# Editing a minibinder against a DUF7673 protein

The target is a DUF7673 domain-containing protein from Gammaproteobacteria.

Target sequence: METEISTAIRGQISEAEVICSELSVTVGEYHQAIEALWTHAMAETGERRPASLVLLGAYDPPNWAITFSDLASLDYKLLKAALVVLRGRLVLGIEPHTMMRNGSNRLRQLMEEVFSCYTQATQ

Starting binder: SPAEELAKAIKLANRFIKLAEKALKKDPGDEELKKALAALKKAVEDKDDDAIMKGMQKVFNILIRQ

A model of the two together, with the target as the first chain:
Amino acid sequence: METEISTAIRGQISEAEVICSELSVTVGEYHQAIEALWTHAMAETGERRPASLVLLGAYDPPNWAITFSDLASLDYKLLKAALVVLRGRLVLGIEPHTMMRNGSNRLRQLMEEVFSCYTQATQ
Amino acid sequence: SPAEELAKAIKLANRFIKLAEKALKKDPGDEELKKALAALKKAVEDKDDDAIMKGMQKVFNILIRQ
Repeated sequence: METEISTAIRGQISEAEVICSELSVTVGEYHQAIEALWTHAMAETGERRPASLVLLGAYDPPNWAITFSDLASLDYKLLKAALVVLRGRLVLGIEPHTMMRNGSNRLRQLMEEVFSCYTQATQ
Repeated sequence: SPAEELAKAIKLANRFIKLAEKALKKDPGDEELKKALAALKKAVEDKDDDAIMKGMQKVFNILIRQ
């Protein structure tokens, strides 16, 4: 927040203005970020699958959680894409599978990969 | 194809059933897992693809918490 008198006179920046300036995301940016995460998610294995969890969490938030440790493991490019996906899901309200060609089937495949890895590793 | 998807789901579900049964032997009082396991078994018996996927999700979430 600026401390200048002109900023104070214009009043407090409304929540809508903050969303427009800091949380904004276009449908195109959301789509590109989803595809970037998808490519990496299909290559993830083992217990830590941060790109998978971002996509699945955006798809079905009550059932898929991610930790800060998982997010911190993403390289910068993937972290940027993850943050765009979070904004797309939370601000645009668009579920990620509608932004992907064959999205429902692709996210189901991703869930199956997570389930398969878990059941094999837990033996 | 839908038939191939169902077959994959059933194969995964049988793995979850096995894991849930092992977990219940160690903690027979886990009523949440007992209910989720019963629902998953019923979904497999019914060959209900959607119910199988939902049932696996529920069992998975119970198992990963502990």

All structures and effects on binding described here are computed, not measured.

## Helix 1 and the target's aromatic patch

Design 1 makes the edits Ala9Met/Leu19Gln in binder helix 1. Ala9 only grazes target Arg108, while Leu19 rests against target Tyr118, Thr119 and Thr122. By the score, it is far inferior to the start, which remains the parent sequence. The binder shifts, placing Met9 against target Arg108 and Gln19 against target Phe115 and Tyr118. A polar amide probably suits those rings less well than leucine does, though either edit could be responsible.

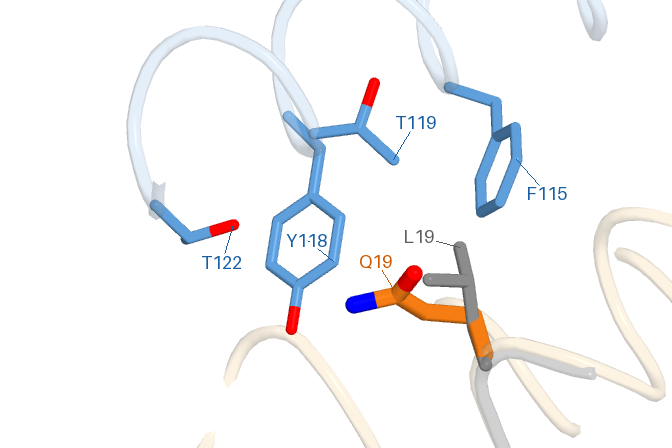
Leu19Gln near target Phe115, Tyr118, Thr119 and Thr122, with the old binder laid onto the new pose (old side chain gray, new one orange, target residues blue). Throughout, dashed lines are the polar contacts of just the one model drawn; only those that persist from model to model count as bonds in the text.

Design 2 tries Glu5Asp/Gln57Ser/Phe60Trp. Binder Glu5 brushes target Asn105 and Arg108. In helix 3, Gln57 hydrogen-bonds to target Trp64 and the Asn63 backbone, and Phe60 lies among target Trp64, Phe115 and Tyr118. This design is superior by the score and becomes the parent sequence.

In a shifted pose, Asp5 meets target Asn105, Ser57 keeps the bond to target Trp64 and touches target Asp60, and Trp60 reaches target Val114 as well as the aromatic residues. Binder Arg15 gains a salt bridge to target Glu112. The larger indole may fill the aromatic patch better while the small serine makes room, but their contributions cannot be separated.

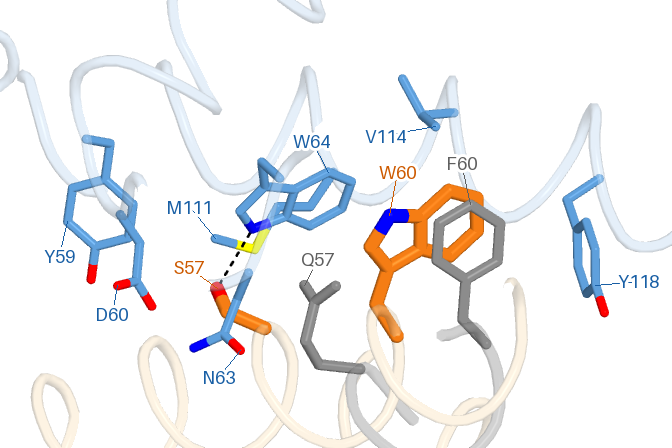
Gln57Ser/Phe60Trp among target residues including Asp60, Asn63, Trp64, Val114 and Tyr118.

Design 3, Asp5Asn/Leu12Gln, replaces an aspartate touching target Asn105 and a leucine lying on target Met111 and Glu112. The result is far inferior by the score. Asn5 adds a hydrogen bond to target Asn102, but Gln12 trades target Met111 for Phe115, and binder Arg15 and Leu19 both leave that ring. Polarity at position 12 plausibly disturbs hydrophobic packing along helix 1.

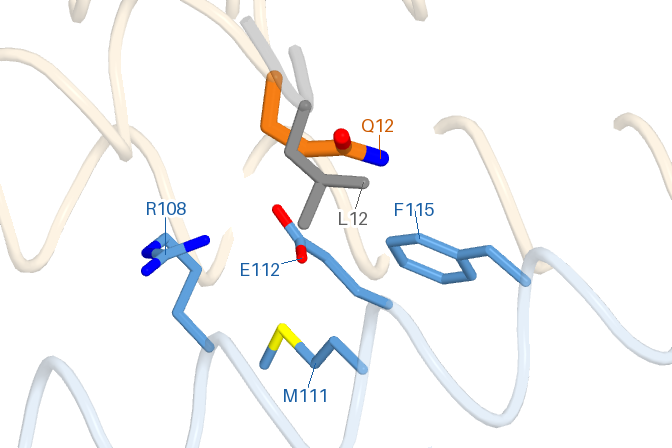
Leu12Gln with target Arg108, Met111, Glu112 and Phe115.

## Helix 3 across target Met111 and Trp64

Design 4 introduces Met53Glu/Asn61Asp. Binder Met53 sits among target Tyr59, Leu107, Arg108 and Met111, and Asn61 hydrogen-bonds to target Asn63. The score marks it as far inferior, and no reliable binding arrangement emerges. Burying a carboxylate beside target Leu107 and Met111 is a likely cost, even with Arg108 nearby.

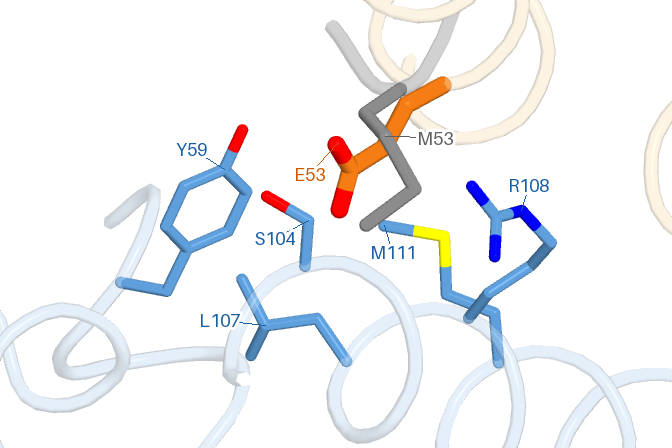
Met53Glu with target Tyr59, Ser104, Leu107, Arg108 and Met111.

Design 5 is Trp60Ile/Asn61Gln. Binder Trp60 spans target Trp64, Val114, Phe115 and Tyr118, next to the bond between Asn61 and target Asn63. It proves far inferior by the score. Ile60 picks up target Met111 but loses Val114 and Tyr118, and Gln61 touches target Asn63 without a hydrogen bond. Reduced coverage of the patch and the missing bond may both matter.

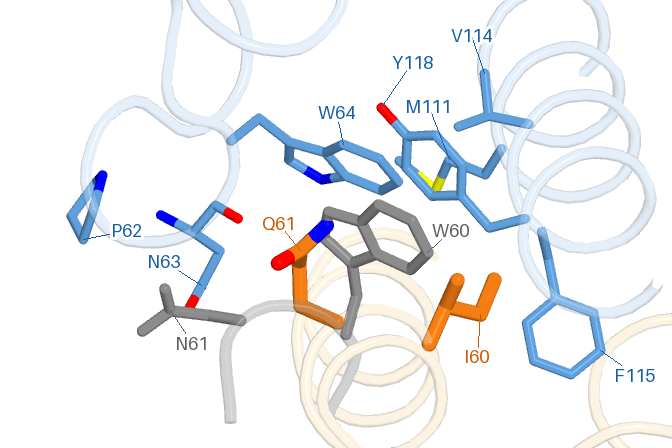
Trp60Ile/Asn61Gln facing target residues including Asn63, Trp64, Val114, Phe115 and Tyr118.

Design 6 carries Asp50Glu/Met53Leu. Binder Asp50 scarcely reaches target Tyr59, whereas Met53 contacts target Tyr59, Leu107, Arg108 and Met111. By the score it is superior, so both edits join the parent sequence. Glu50 stays peripheral, and Leu53 exchanges target Tyr59 for Ser104 while keeping its other neighbors. Binder Leu12 now meets target Arg108, and binder Met56 meets target Met111. The more compact, less flexible leucine may help both helices settle, although the edit at position 50 could also contribute.

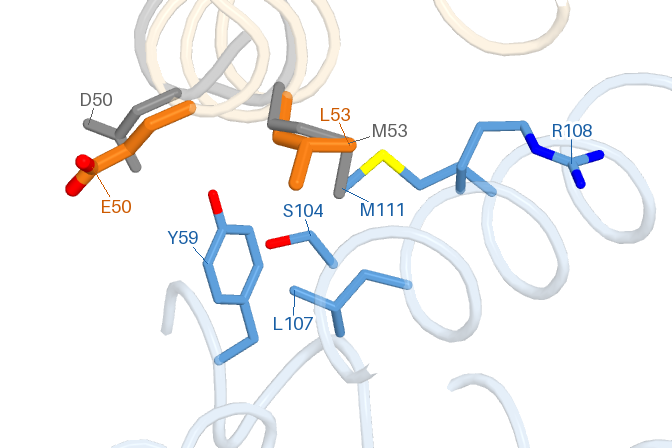
Asp50Glu/Met53Leu beside target Tyr59, Ser104, Leu107, Arg108 and Met111.

## Both helices around target Phe115

Design 7 tests Phe16Asn/Ile64Asn. Binder Phe16 leans on target Phe115, and Ile64 skims target Tyr118. It is inferior to the parent sequence by the score. The asparagines keep roughly the same contacts, but binder Arg15 and Leu19 lose theirs with target Phe115, which binder Leu12 and Met56 now touch. An amide presumably gives this ring poorer hydrophobic cover than phenylalanine does.

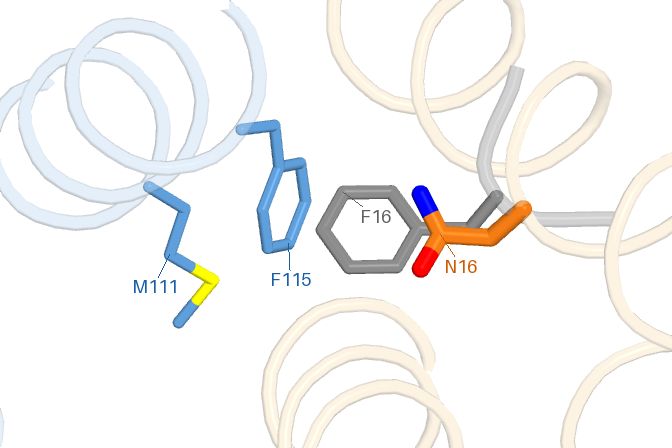
Phe16Asn next to target Met111 and Phe115.

Design 8 combines Asp5Arg/Phe16Leu/Ser57Glu. Binder Asp5 touches target Asn105, Phe16 touches target Phe115, and Ser57 hydrogen-bonds to target Trp64. This combination is far inferior by the score. The binder cannot be placed with confidence, so contacts offer no explanation. Repulsion is possible between Glu57 and target Asp60, or between Arg5 and target Arg108.

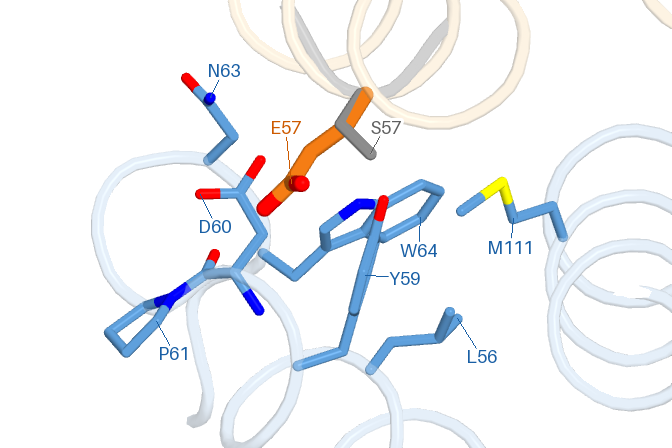
Ser57Glu, laid onto the earlier design's pose, near target Tyr59, Asp60, Asn63 and Trp64.

Design 9 makes Arg15Met/Leu53Val. Binder Arg15 pairs with target Glu112, lies on Phe115 and hydrogen-bonds to Ser116, while Leu53 contacts target Ser104, Leu107, Arg108 and Met111. By the score, the design is far inferior. Met15 retains only target Phe115, and Val53 gains target Tyr59 but loses Ser104 and Arg108. Methionine cannot reproduce arginine's polar bonds, and valine may be too short for its site.

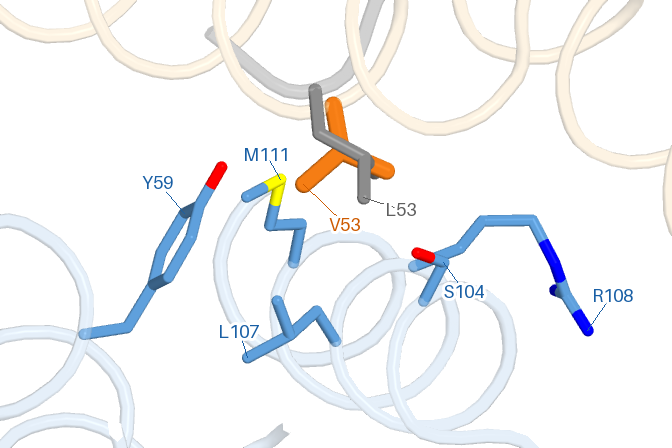
Leu53Val with target Tyr59, Ser104, Leu107, Arg108 and Met111.

Design 10 is Arg15Lys/Met56His/Asn61Tyr. Binder Arg15 links target Glu112 and Ser116, Met56 rests on target Met111, and Asn61 bonds to target Asn63. It comes out far inferior by the score, with no dependable pose. Lysine keeps the charge but lacks arginine's spread of hydrogen-bond donors, and the two new rings may fit poorly. The cause remains unresolved.

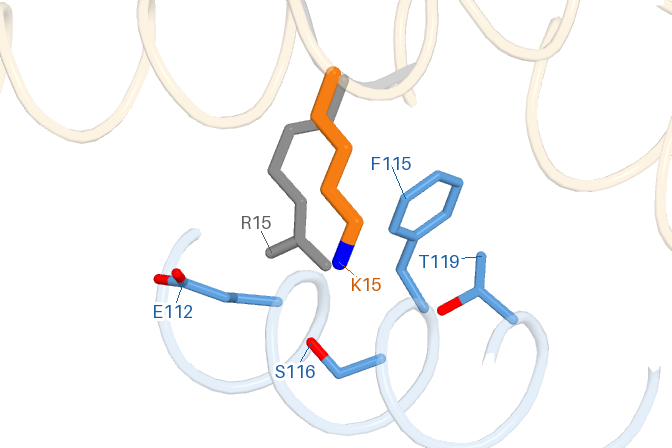
Arg15Lys, laid onto the earlier design's pose, with target Glu112, Phe115, Ser116 and Thr119.

Design 11 introduces Lys8Trp/Leu12Tyr/Arg15Trp. Binder Lys8 lies against the similarly charged target Arg108, Leu12 covers target Arg108, Met111 and Glu112, and Arg15 forms the salt bridge to target Glu112. The score rates it far inferior, and its placement is uncertain. Any relief of charge repulsion is probably outweighed by crowding from three aromatic side chains and removal of the salt bridge.

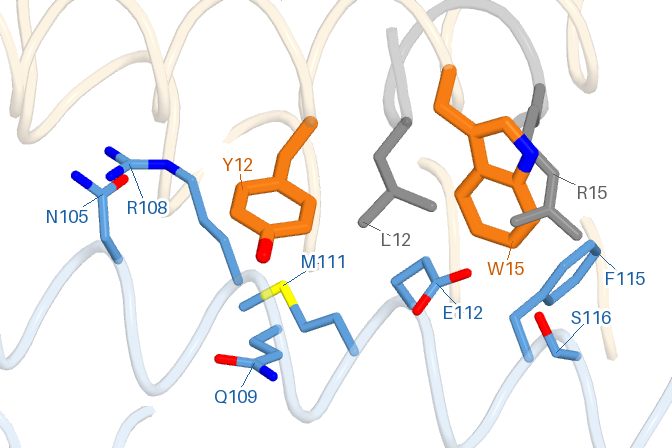
Leu12Tyr/Arg15Trp opposite target residues including Arg108, Met111, Glu112, Phe115 and Ser116.

## The middle of helix 3 and the target loop

Design 12 pairs Ala9Met/Ser57Ile. Binder Ala9 is just within reach of target Arg108, and Ser57 bonds to target Trp64. This pair is far inferior by the score and yields no convincing complex. Isoleucine removes the hydroxyl and adds branched bulk beside the target loop, which may be costly. Ala9Met also appears in design 1, however, and may share the responsibility.

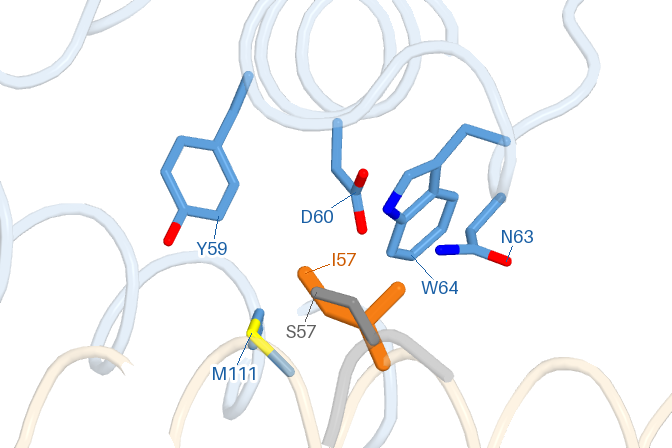
Ser57Ile with target Tyr59, Asp60, Asn63, Trp64 and Met111.

Design 13, Leu53Met/Ser57Glu, changes the leucine nestled against target Ser104, Leu107, Arg108 and Met111 and the serine bonded to target Trp64. By the score it is far inferior. The binder moves, and Met53 keeps only target Arg108 and Met111. Glu57 makes broader contact and hydrogen-bonds to target Asn63, but sits close to the negative charge of target Asp60. That repulsion and the displacement plausibly outweigh the added contacts.

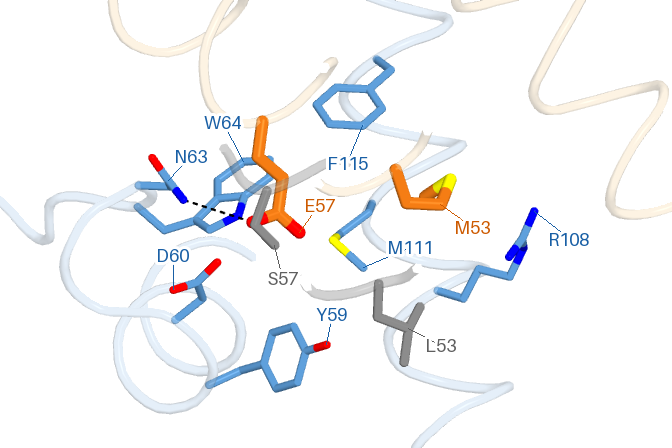
Leu53Met/Ser57Glu near target residues including Asp60, Asn63, Trp64, Arg108 and Met111.

Design 14 tries Leu53Trp/Lys58His/Trp60Thr. Binder Leu53 occupies the site by target Leu107 and Met111, Lys58 grazes target Asn63, and Trp60 covers the aromatic patch. The outcome is far inferior by the score, without a trustworthy pose. Tryptophan may overfill the site at position 53, while threonine would leave much of the patch uncovered.

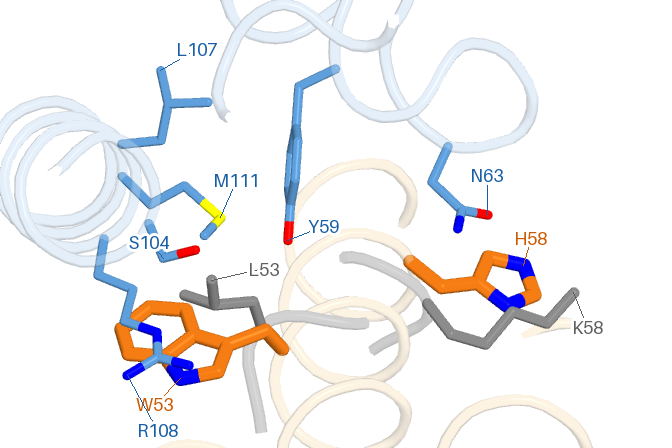
Leu53Trp/Lys58His with target Tyr59, Asn63, Ser104, Leu107, Arg108 and Met111.

Design 15 carries Pro2Leu/Leu53Glu/Trp60Lys. Binder Pro2 has no consistent target contact, Leu53 faces target Leu107 and Met111, and Trp60 meets target Trp64, Val114, Phe115 and Tyr118. It is far inferior by the score, and the model finds no secure placement. Charged groups at both largely hydrophobic sites would have to shed water, probably with little compensation.

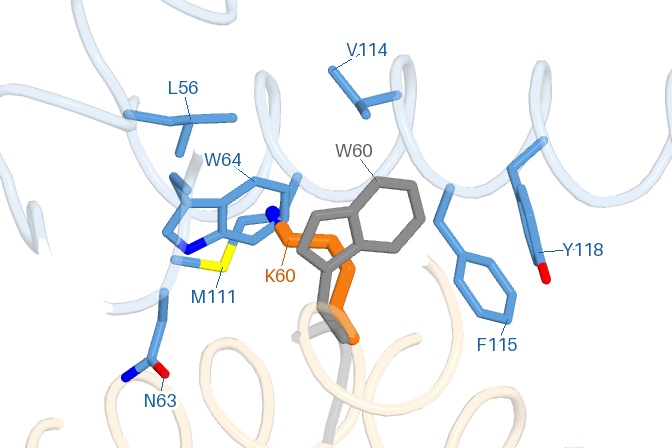
Trp60Lys, laid onto the earlier design's pose, near target Trp64, Met111, Val114, Phe115 and Tyr118.

## The interface edges at target Tyr118 and Asn105

Design 16 makes Arg15Leu/Trp60Leu/Ile64Met. Binder Arg15 bonds to target Glu112 and Ser116, Trp60 extends from target Trp64 to Tyr118, and Ile64 lightly brushes target Tyr118. The score shows a far inferior design, whose binding geometry is undetermined. Hydrophobicity alone seems insufficient, since leucine supplies neither arginine's polar bonds nor tryptophan's broad face.

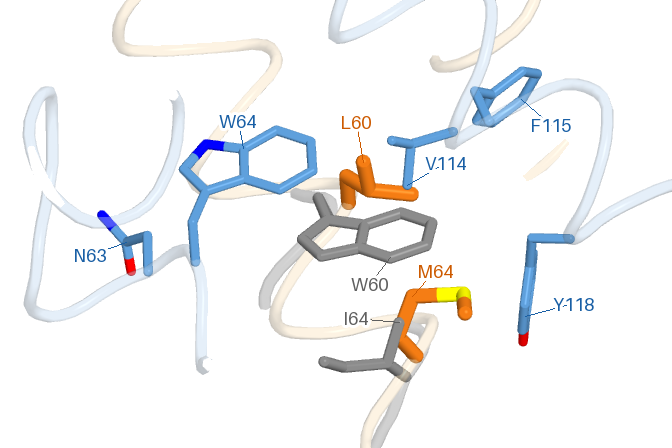
Trp60Leu/Ile64Met, laid onto the earlier design's pose, with target Asn63, Trp64, Val114, Phe115 and Tyr118.

Design 17 is Asp5Glu/Phe16Leu/Leu19Gly. Binder Asp5 touches target Asn105, Phe16 touches target Phe115, and Leu19 lies across target Phe115 and Tyr118. By the score, this one is inferior. Glu5 gains a hydrogen bond to target Asn105 and a salt bridge to target Arg108, and Leu16 still meets target Phe115. Gly19 makes no lasting contact, and binder Arg15 loses target Phe115 and Ser116. The new polar bonds apparently do not repay these losses, and glycine may also weaken the helix.

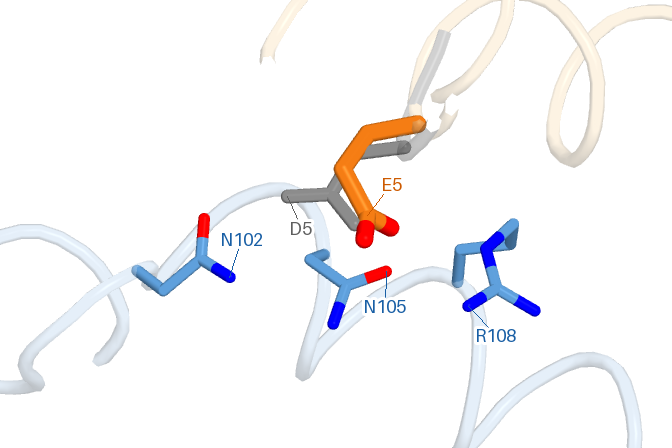
Asp5Glu beside target Asn102, Asn105 and Arg108.

Design 18 combines Asp5His/Ser57Trp/Ile64Glu. Binder Asp5 rests on target Asn105, Ser57 bonds to target Trp64, and Ile64 sits at the fringe of target Tyr118. It is far inferior by the score, with no well-defined complex to inspect. Tryptophan at position 57 could collide with the target loop, though the other edits cannot be excluded.

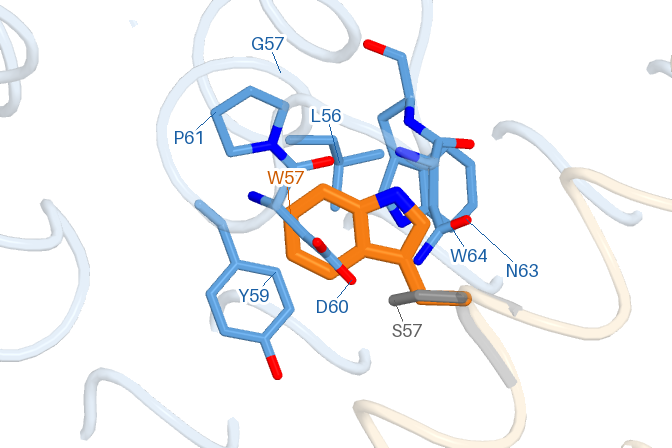
Ser57Trp, laid onto the earlier design's pose, near target Tyr59, Asp60, Pro61, Asn63 and Trp64.

## The whole interface

The best overall is design 6, which carries Glu5Asp/Asp50Glu/Met53Leu/Gln57Ser/Phe60Trp. It is far superior to the start by the score, and its interface is predicted with confidence.

Final binder: SPAEDLAKAIKLANRFIKLAEKALKKDPGDEELKKALAALKKAVEDKDDEAILKGMSKVWNILIRQ

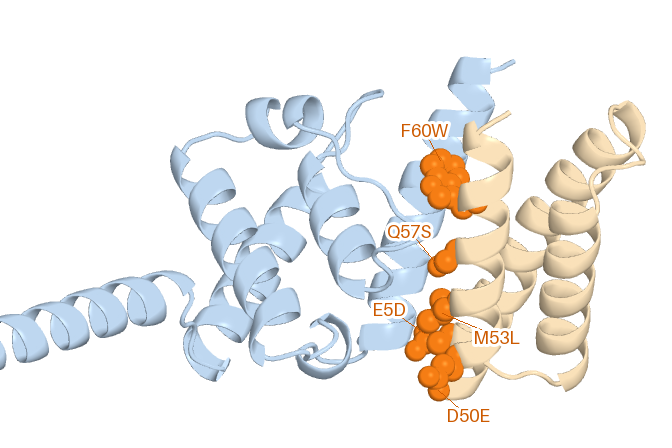
The final complex, with the target pale blue, the binder pale orange and side chains that differ from the start as orange spheres.

Every design changes several residues, so preferences at single positions remain inferences. On binder helix 3, the predictions favor a medium-sized hydrophobic residue at 53, preferably leucine, against target Leu107 and Met111. They favor tryptophan at 60 across target Trp64, Val114, Phe115 and Tyr118. Toward the target loop they prefer compact polar residues, with Ser57 bonding to target Trp64 and Asn61 to target Asn63.

On binder helix 1, the predictions favor Leu12 against target Met111, hydrophobic Phe16 and Leu19 around target Phe115, and Arg15 linking target Glu112 and Ser116. They disfavor charge at binder positions 53 and 60, smaller nonaromatic residues at 60, bulky or acidic residues at 57, polar replacements at 12, 16 and 19, and loss of Arg15. Extra polar bonds at the edge are not predicted to make up for weaker packing on the target's hydrophobic face.